# Substitutions in a minibinder against nucleoside 2-deoxyribosyltransferase

The target is nucleoside 2-deoxyribosyltransferase from Megasphaera.

Target sequence: MHHYLVYVSHKYGGRDYNVEKARKICCDLAEQLPEVLFIPALSVTCRRYSRRHYADDLSLLLELESRCDVVYMTEDWESSLGCQTEYEFAKRNGIPVAESYPELLAILNSLDREELK

Starting binder: PPHLSQAQLEAMSAEERAALIDKILDGLEEIKDKEGPGARALRKTLLNKFIDLTFFNYQQAEKQ

Folding the sequences together gives this model.
């Protein structure tokens, strides 16, 4: 499949600059892999800048994640409850997880091989 | 078990699920800086229950 959906998990911490950082990561990835749709999870739902709204929105994001082909963990994801949740969800649902660009490429190449069958 | 079954989730009211979510988030905050295999196992259990509750709530709202 040449139009994979990649869920990009990034820490938020209630900070707008994390939303912009996640968006820039997706833009950079899209320049390298133009046939892949990189989804900046932090930009998908409206933010009301509270932990409670983020927690409420998480269930919607997990639904989106469940429909993606790969989950990409950004730098320092381990410090974020939201990222930890998205990681664990991917693992228990068998969604491939990349923690680096080389891992992402390896996963996408593996998925391309499955599609040639 | 490290997660909640469908039957367990269905047996709770929406209020009970919300209260359990709050308890789980409190527990995750309490152990956020703890290390070692015991803390890692507890964190994984709490995260899995958190996922079970939040995703079940989403699926219930979708059916309405």

All structures and binding outcomes here are computed predictions, and none has been measured.

## Round 1: L25K and F50I

Binder Leu25 grazes target Arg51 and Leu81, while binder Phe50 rests against target Leu58 and Thr85. What happens when they become lysine and isoleucine, respectively?

Prediction: The variant ranks far lower, so the starting design remains the reference, the best so far. No reliable bound pose emerges. Repulsion from Arg51 and lost ring packing could both contribute.

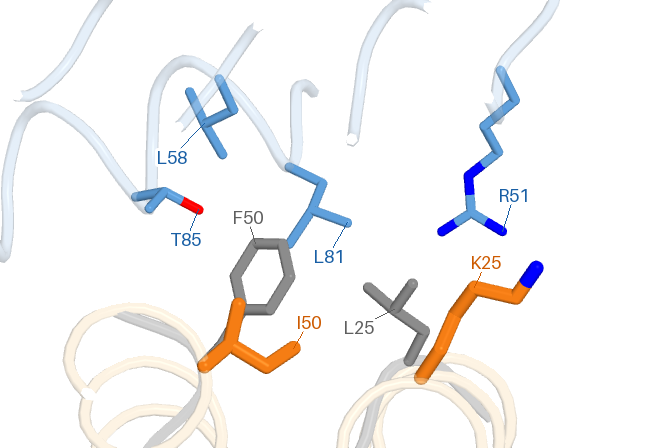
L25K and F50I overlaid on the earlier pose near target Arg51, Leu58, Leu81 and Thr85, with old side chains gray, new ones orange and target residues blue. These views use one predicted model apiece and draw its polar contacts as dashes; a bond that most other predictions lack is treated as absent in the text.

## Round 2: T54Y

Binder Thr54 only brushes target Ser59 and Leu62. How does a much larger tyrosine fare here?

Prediction: Binding is much less likely, by the model. The binder cannot be placed confidently, perhaps because the ring needs more room than the interface allows.

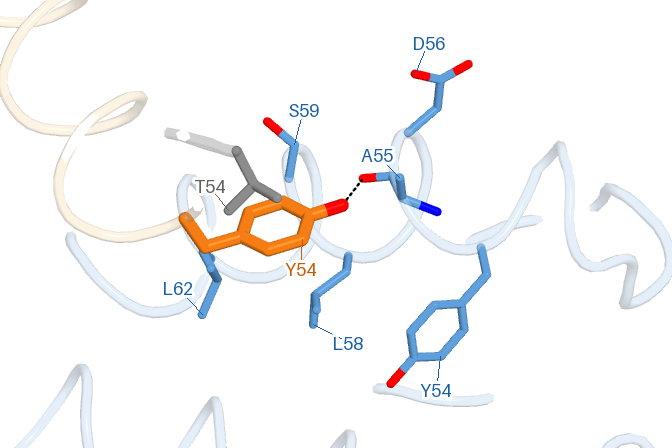
T54Y near target Ala55, Leu58, Ser59 and Leu62.

## Round 3: F50E

What if glutamate replaces binder Phe50, the ring lying against target Leu58 and Thr85?

Prediction: Predicted affinity decreases, and the pose becomes uncertain. A carboxylate is costly to remove from water and probably suits this largely nonpolar patch poorly.

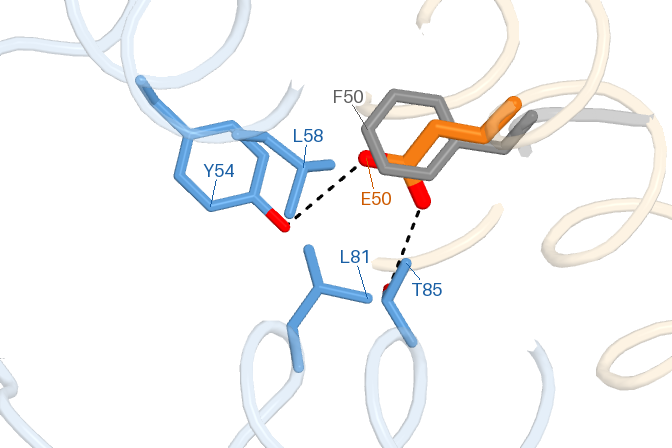
F50E beside target Tyr54, Leu58, Leu81 and Thr85.

## Round 4: F55I

Binder Phe55, on the third helix, contacts target Leu62, Glu63 and Phe89. What does a smaller, branched isoleucine do?

Prediction: F55I ranks higher and becomes the reference. Ile55 meets target Glu88, Phe89 and Arg92. Binder Leu47 and Phe50 gain contact with target Leu81, and binder Ile51 with target Gln84, while binder Lys44 and Asn48 let go of Glu88. Such widespread changes suggest that the smaller side chain lets the helix settle differently.

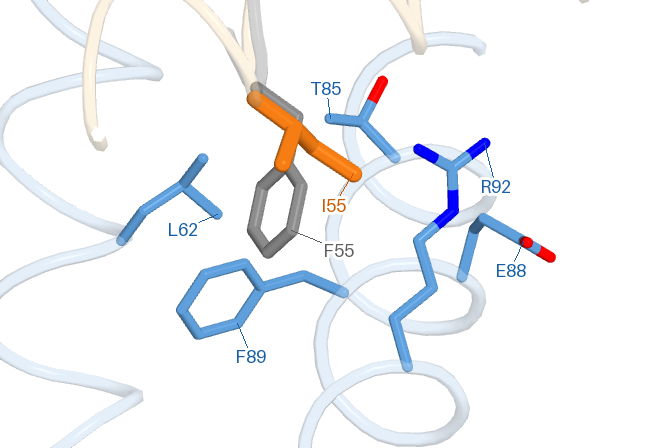
F55I, with the old binder overlaid on the new pose, near target Glu88, Phe89 and Arg92.

## Round 5: L25E and F50Y

Binder Leu25 now leans on target Arg51, and binder Phe50 covers target Tyr54, Ala55, Leu58 and Leu81. What follows from glutamate at 25 and tyrosine at 50?

Prediction: The pair is predicted to be harmful. Glu25 forms a salt bridge with Arg51 and binder Leu28 reaches Leu81, but Tyr50 retains only Leu81. The lost packing may outweigh the new charge pair.

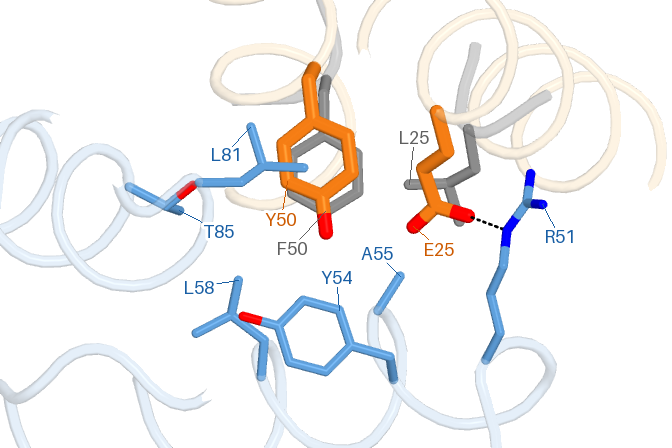
L25E and F50Y among target Arg51, Tyr54, Ala55, Leu58 and Leu81.

## Round 6: I51L

Binder Ile51 nestles against target Gln84, Thr85 and Glu88. Does switching to its isomer, leucine, matter?

Prediction: Modelled affinity decreases sharply. With no dependable pose, the cause is uncertain, but the site may require isoleucine's branching close to the backbone.

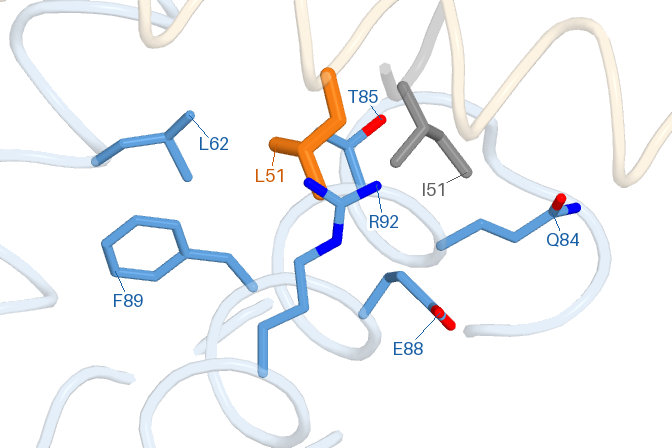
I51L facing target Gln84, Thr85 and Glu88.

## Round 7: L28V and F50M

Binder Leu28 skims target Leu81, which binder Phe50 contacts along with target Tyr54, Ala55 and Leu58. How do valine at 28 and methionine at 50 compare?

Prediction: This variant falls far below the reference and has no trustworthy pose. Flexible methionine may be a poor replacement for a flat ring, though valine could also unsettle the second helix.

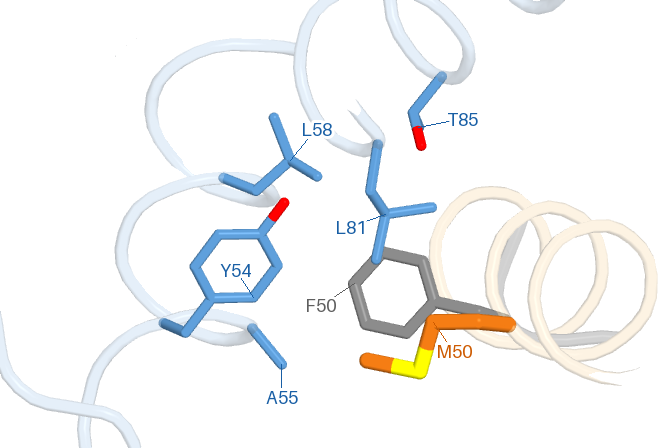
F50M near target Tyr54, Ala55, Leu58 and Leu81.

## Round 8: L25E

Binder Leu25 lies against target Arg51. What does glutamate do here on its own?

Prediction: L25E is predicted to be harmless, ranking about the same, and is not kept. Glu25 preserves the packing and adds a salt bridge to Arg51. Binder Asp22 also pairs with Arg51, and binder Thr54 gains a backbone hydrogen bond with target Ser59. These polar contacts may only repay the cost of shedding water. The result points to F50Y as the liability in round 5.

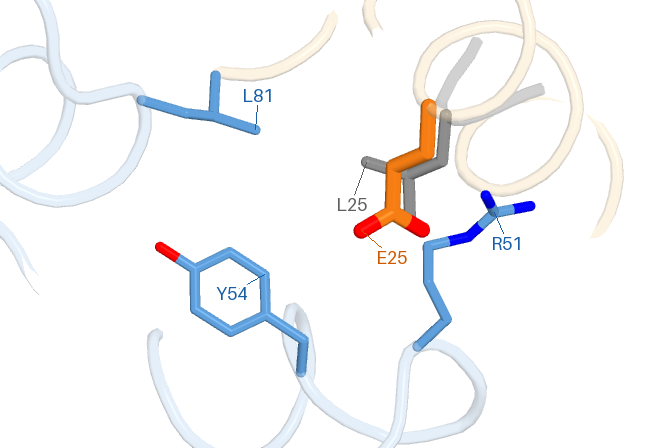
L25E beside target Arg51, Tyr54 and Leu81.

## Round 9: L47E

Binder Leu47, on the third helix, touches target Leu81 and Gln84. What comes of putting glutamate there?

Prediction: Predicted affinity increases greatly, and L47E joins F55I in the reference. Glu47 still rests on Leu81 and now hydrogen-bonds to Gln84. Its nonpolar stem and polar tip plausibly match this mixed surface better than leucine does.

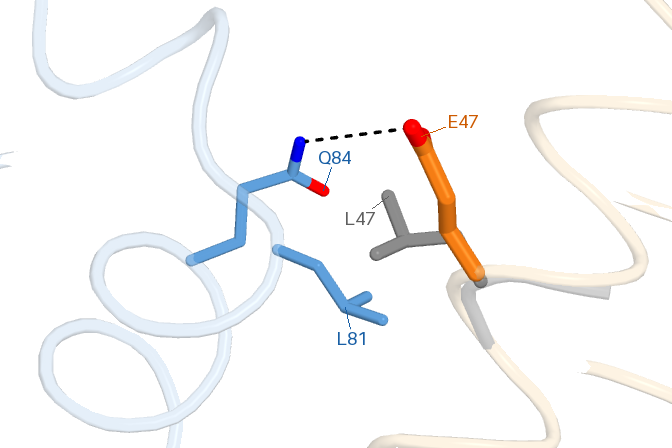
L47E with target Leu81 and Gln84.

## Round 10: N57L

Binder Asn57 makes only glancing contact with target Ser59. How does nonpolar leucine fare in its place?

Prediction: The substitution is predicted to be helpful and is carried forward. Leu57 settles on target Ala55. Binder Asp22 gains a salt bridge to target Arg51, while binder Leu25 leaves Arg51 and binder Tyr58 loses a hydrogen bond to target Glu63. Covering alanine's methyl group may help, as may leucine's preference for helices.

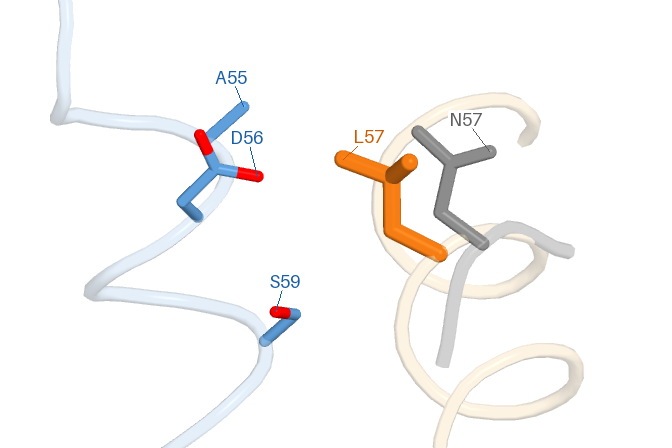
N57L near target Ala55, Asp56 and Ser59.

## Round 11: D26H and E62K

Binder Asp26 forms a salt bridge with target Arg51, whereas binder Glu62 has no lasting target partner. What happens with histidine at 26 and lysine at 62?

Prediction: The model finds this variant more likely to bind, and both substitutions enter the reference. His26 hardly reaches Arg51. Lys62 pairs with target Glu63, although it also approaches the positive target Arg67. Binder Leu25 gains packing against target Arg51 and Tyr54, and binder Tyr58 against target Ser66. The new charge pair is a plausible contributor, but neither substitution is tested alone.

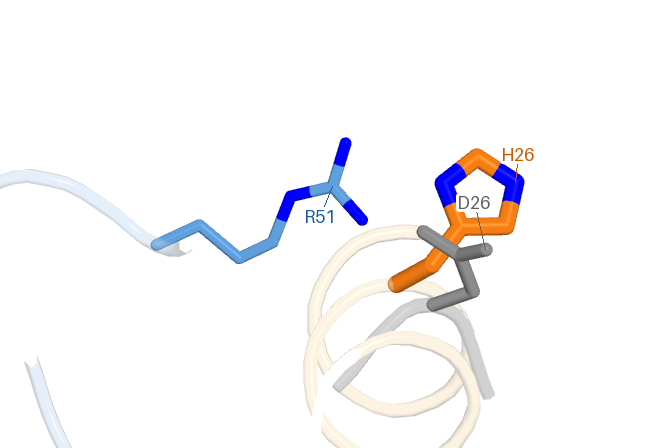
D26H beside target Arg51.

## Round 12: E47T and F50Y

Binder Glu47 touches target Leu81 and hydrogen-bonds to target Gln84, while binder Phe50 spans target Tyr54, Ala55, Leu58 and Leu81. What do threonine at 47 and tyrosine at 50 bring?

Prediction: Together they rank far lower. Thr47 loses the Gln84 bond and Tyr50 loses Leu58. Binder Leu28 gains Leu81, but binder Leu25 and Tyr58 give up packing with target Tyr54 and Ser66, respectively. Threonine's short reach and tyrosine's added hydroxyl may each carry a cost.

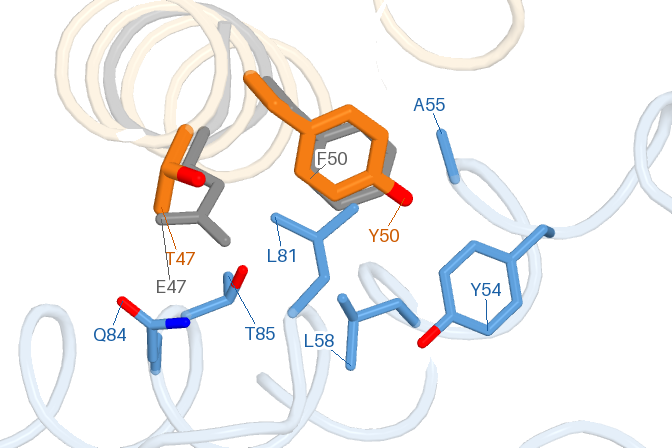
E47T and F50Y among target Tyr54, Leu58, Leu81 and Gln84.

## Round 13: F50W

Suppose binder Phe50, against target Tyr54, Ala55, Leu58 and Leu81, grows into tryptophan. Which way does the ranking move?

Prediction: F50W ranks lower. Trp50 keeps the same partners, so its contacts do not explain the result. Binder Ile51 and Thr54 gain packing, while binder Asp22 loses a backbone hydrogen bond with target Arg51 and binder Leu25 leaves target Tyr54. The larger ring may nudge the second helix aside.

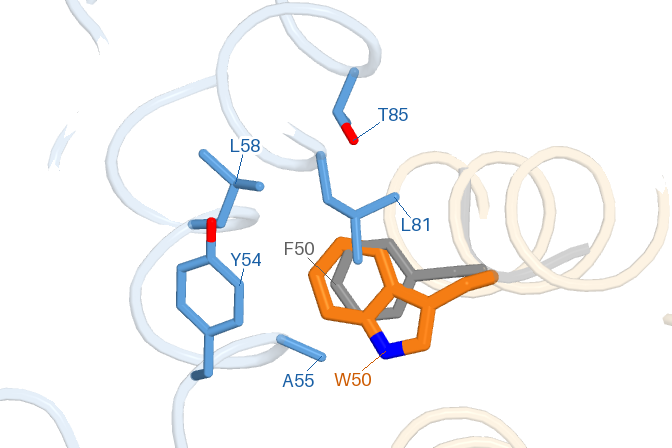
F50W against target Tyr54, Ala55, Leu58 and Leu81.

## Round 14: I55K

Binder Ile55 sits against target Glu88, Phe89 and Arg92. With both charges nearby, how does lysine do?

Prediction: I55K is predicted to be very harmful. Lys55 loses that packing and puts positive charge near Arg92, whose salt bridge with binder Asp52 disappears. Binder Asp22 and Tyr58 also lose hydrogen bonds. Repulsion and lost nonpolar contact probably act together.

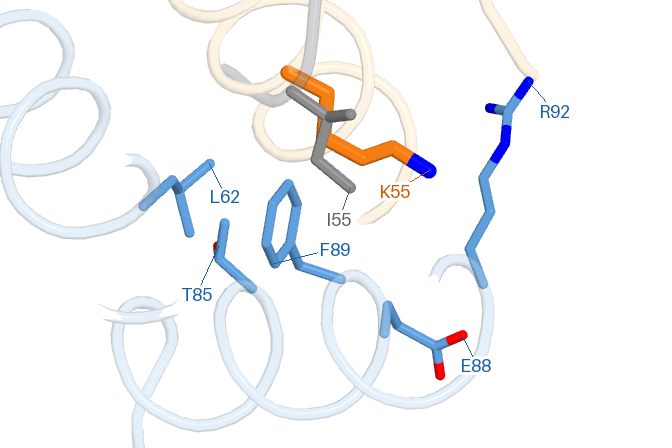
I55K near target Glu88, Phe89 and Arg92.

## Round 15: T54Y

In the current reference, binder Thr54 fits against target Leu58, Ser59 and Thr85. What does tyrosine do in this setting?

Prediction: Computed affinity decreases steeply. The ring contacts target Ala55, Leu58, Ser59 and Leu62, and the tyrosine hydrogen-bonds to the backbone of Ala55 and Ser59. However, binder Ile21 leaves Ala55, and binder Asp22 loses its bonds to target Arg51. As in round 2, bulk is the likely problem, here apparently at the second helix's expense.

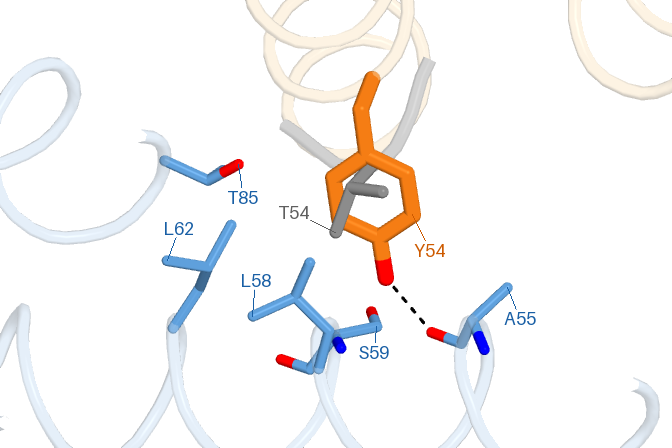
T54Y among target Ala55, Leu58, Ser59, Leu62 and Thr85.

## Round 16: E47L

Binder Glu47 rests on target Leu81 and hydrogen-bonds to target Gln84. What does returning to leucine do, now that other positions have changed?

Prediction: The variant ranks lower, so Glu47 stays. Leu47 touches both partners and binder Leu28 gains Leu81, but the hydrogen bond is gone. Together with round 9, this suggests that Gln84 is better served by a polar partner.

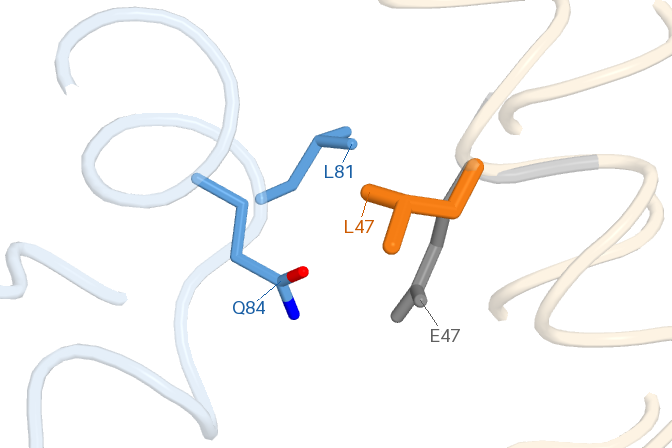
E47L with target Leu81 and Gln84.

## The final design and what the target wants

The best design carries D26H, L47E, F55I, N57L and E62K. It ranks far higher than the start, and its interface is predicted with confidence.

Final binder: PPHLSQAQLEAMSAEERAALIDKILHGLEEIKDKEGPGARALRKTLENKFIDLTIFLYQQAKKQ

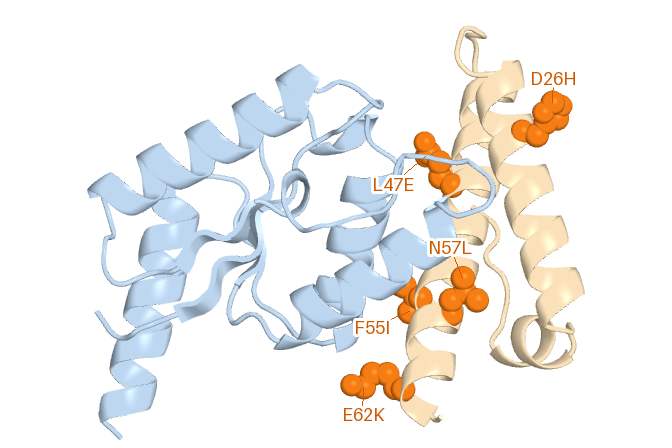
The final complex, with the target pale blue, the binder pale orange and side chains that differ from the start shown as orange spheres.

The predictions favor a closely fitted core on the binder's third helix: phenylalanine at 50 against target Tyr54, Ala55, Leu58 and Leu81, a compact threonine at 54, and isoleucines at 51 and 55 along the target helix bearing Gln84 and Arg92.

Around that core, they favor glutamate at binder position 47, reaching target Gln84, and leucine at 57, covering target Ala55. Binder Lys62, facing target Glu63, is supported only in combination with His26. Binder Asp52 and Tyr58 extend the interface, while the second helix contributes Ile21, Asp22 and Leu25.

The predictions argue against replacing binder Phe50, even with another aromatic, and against leucine at 51, a bulky ring at 54 or positive charge at 55. Extra contacts alone do not ensure a higher rank, especially when they cost contacts elsewhere.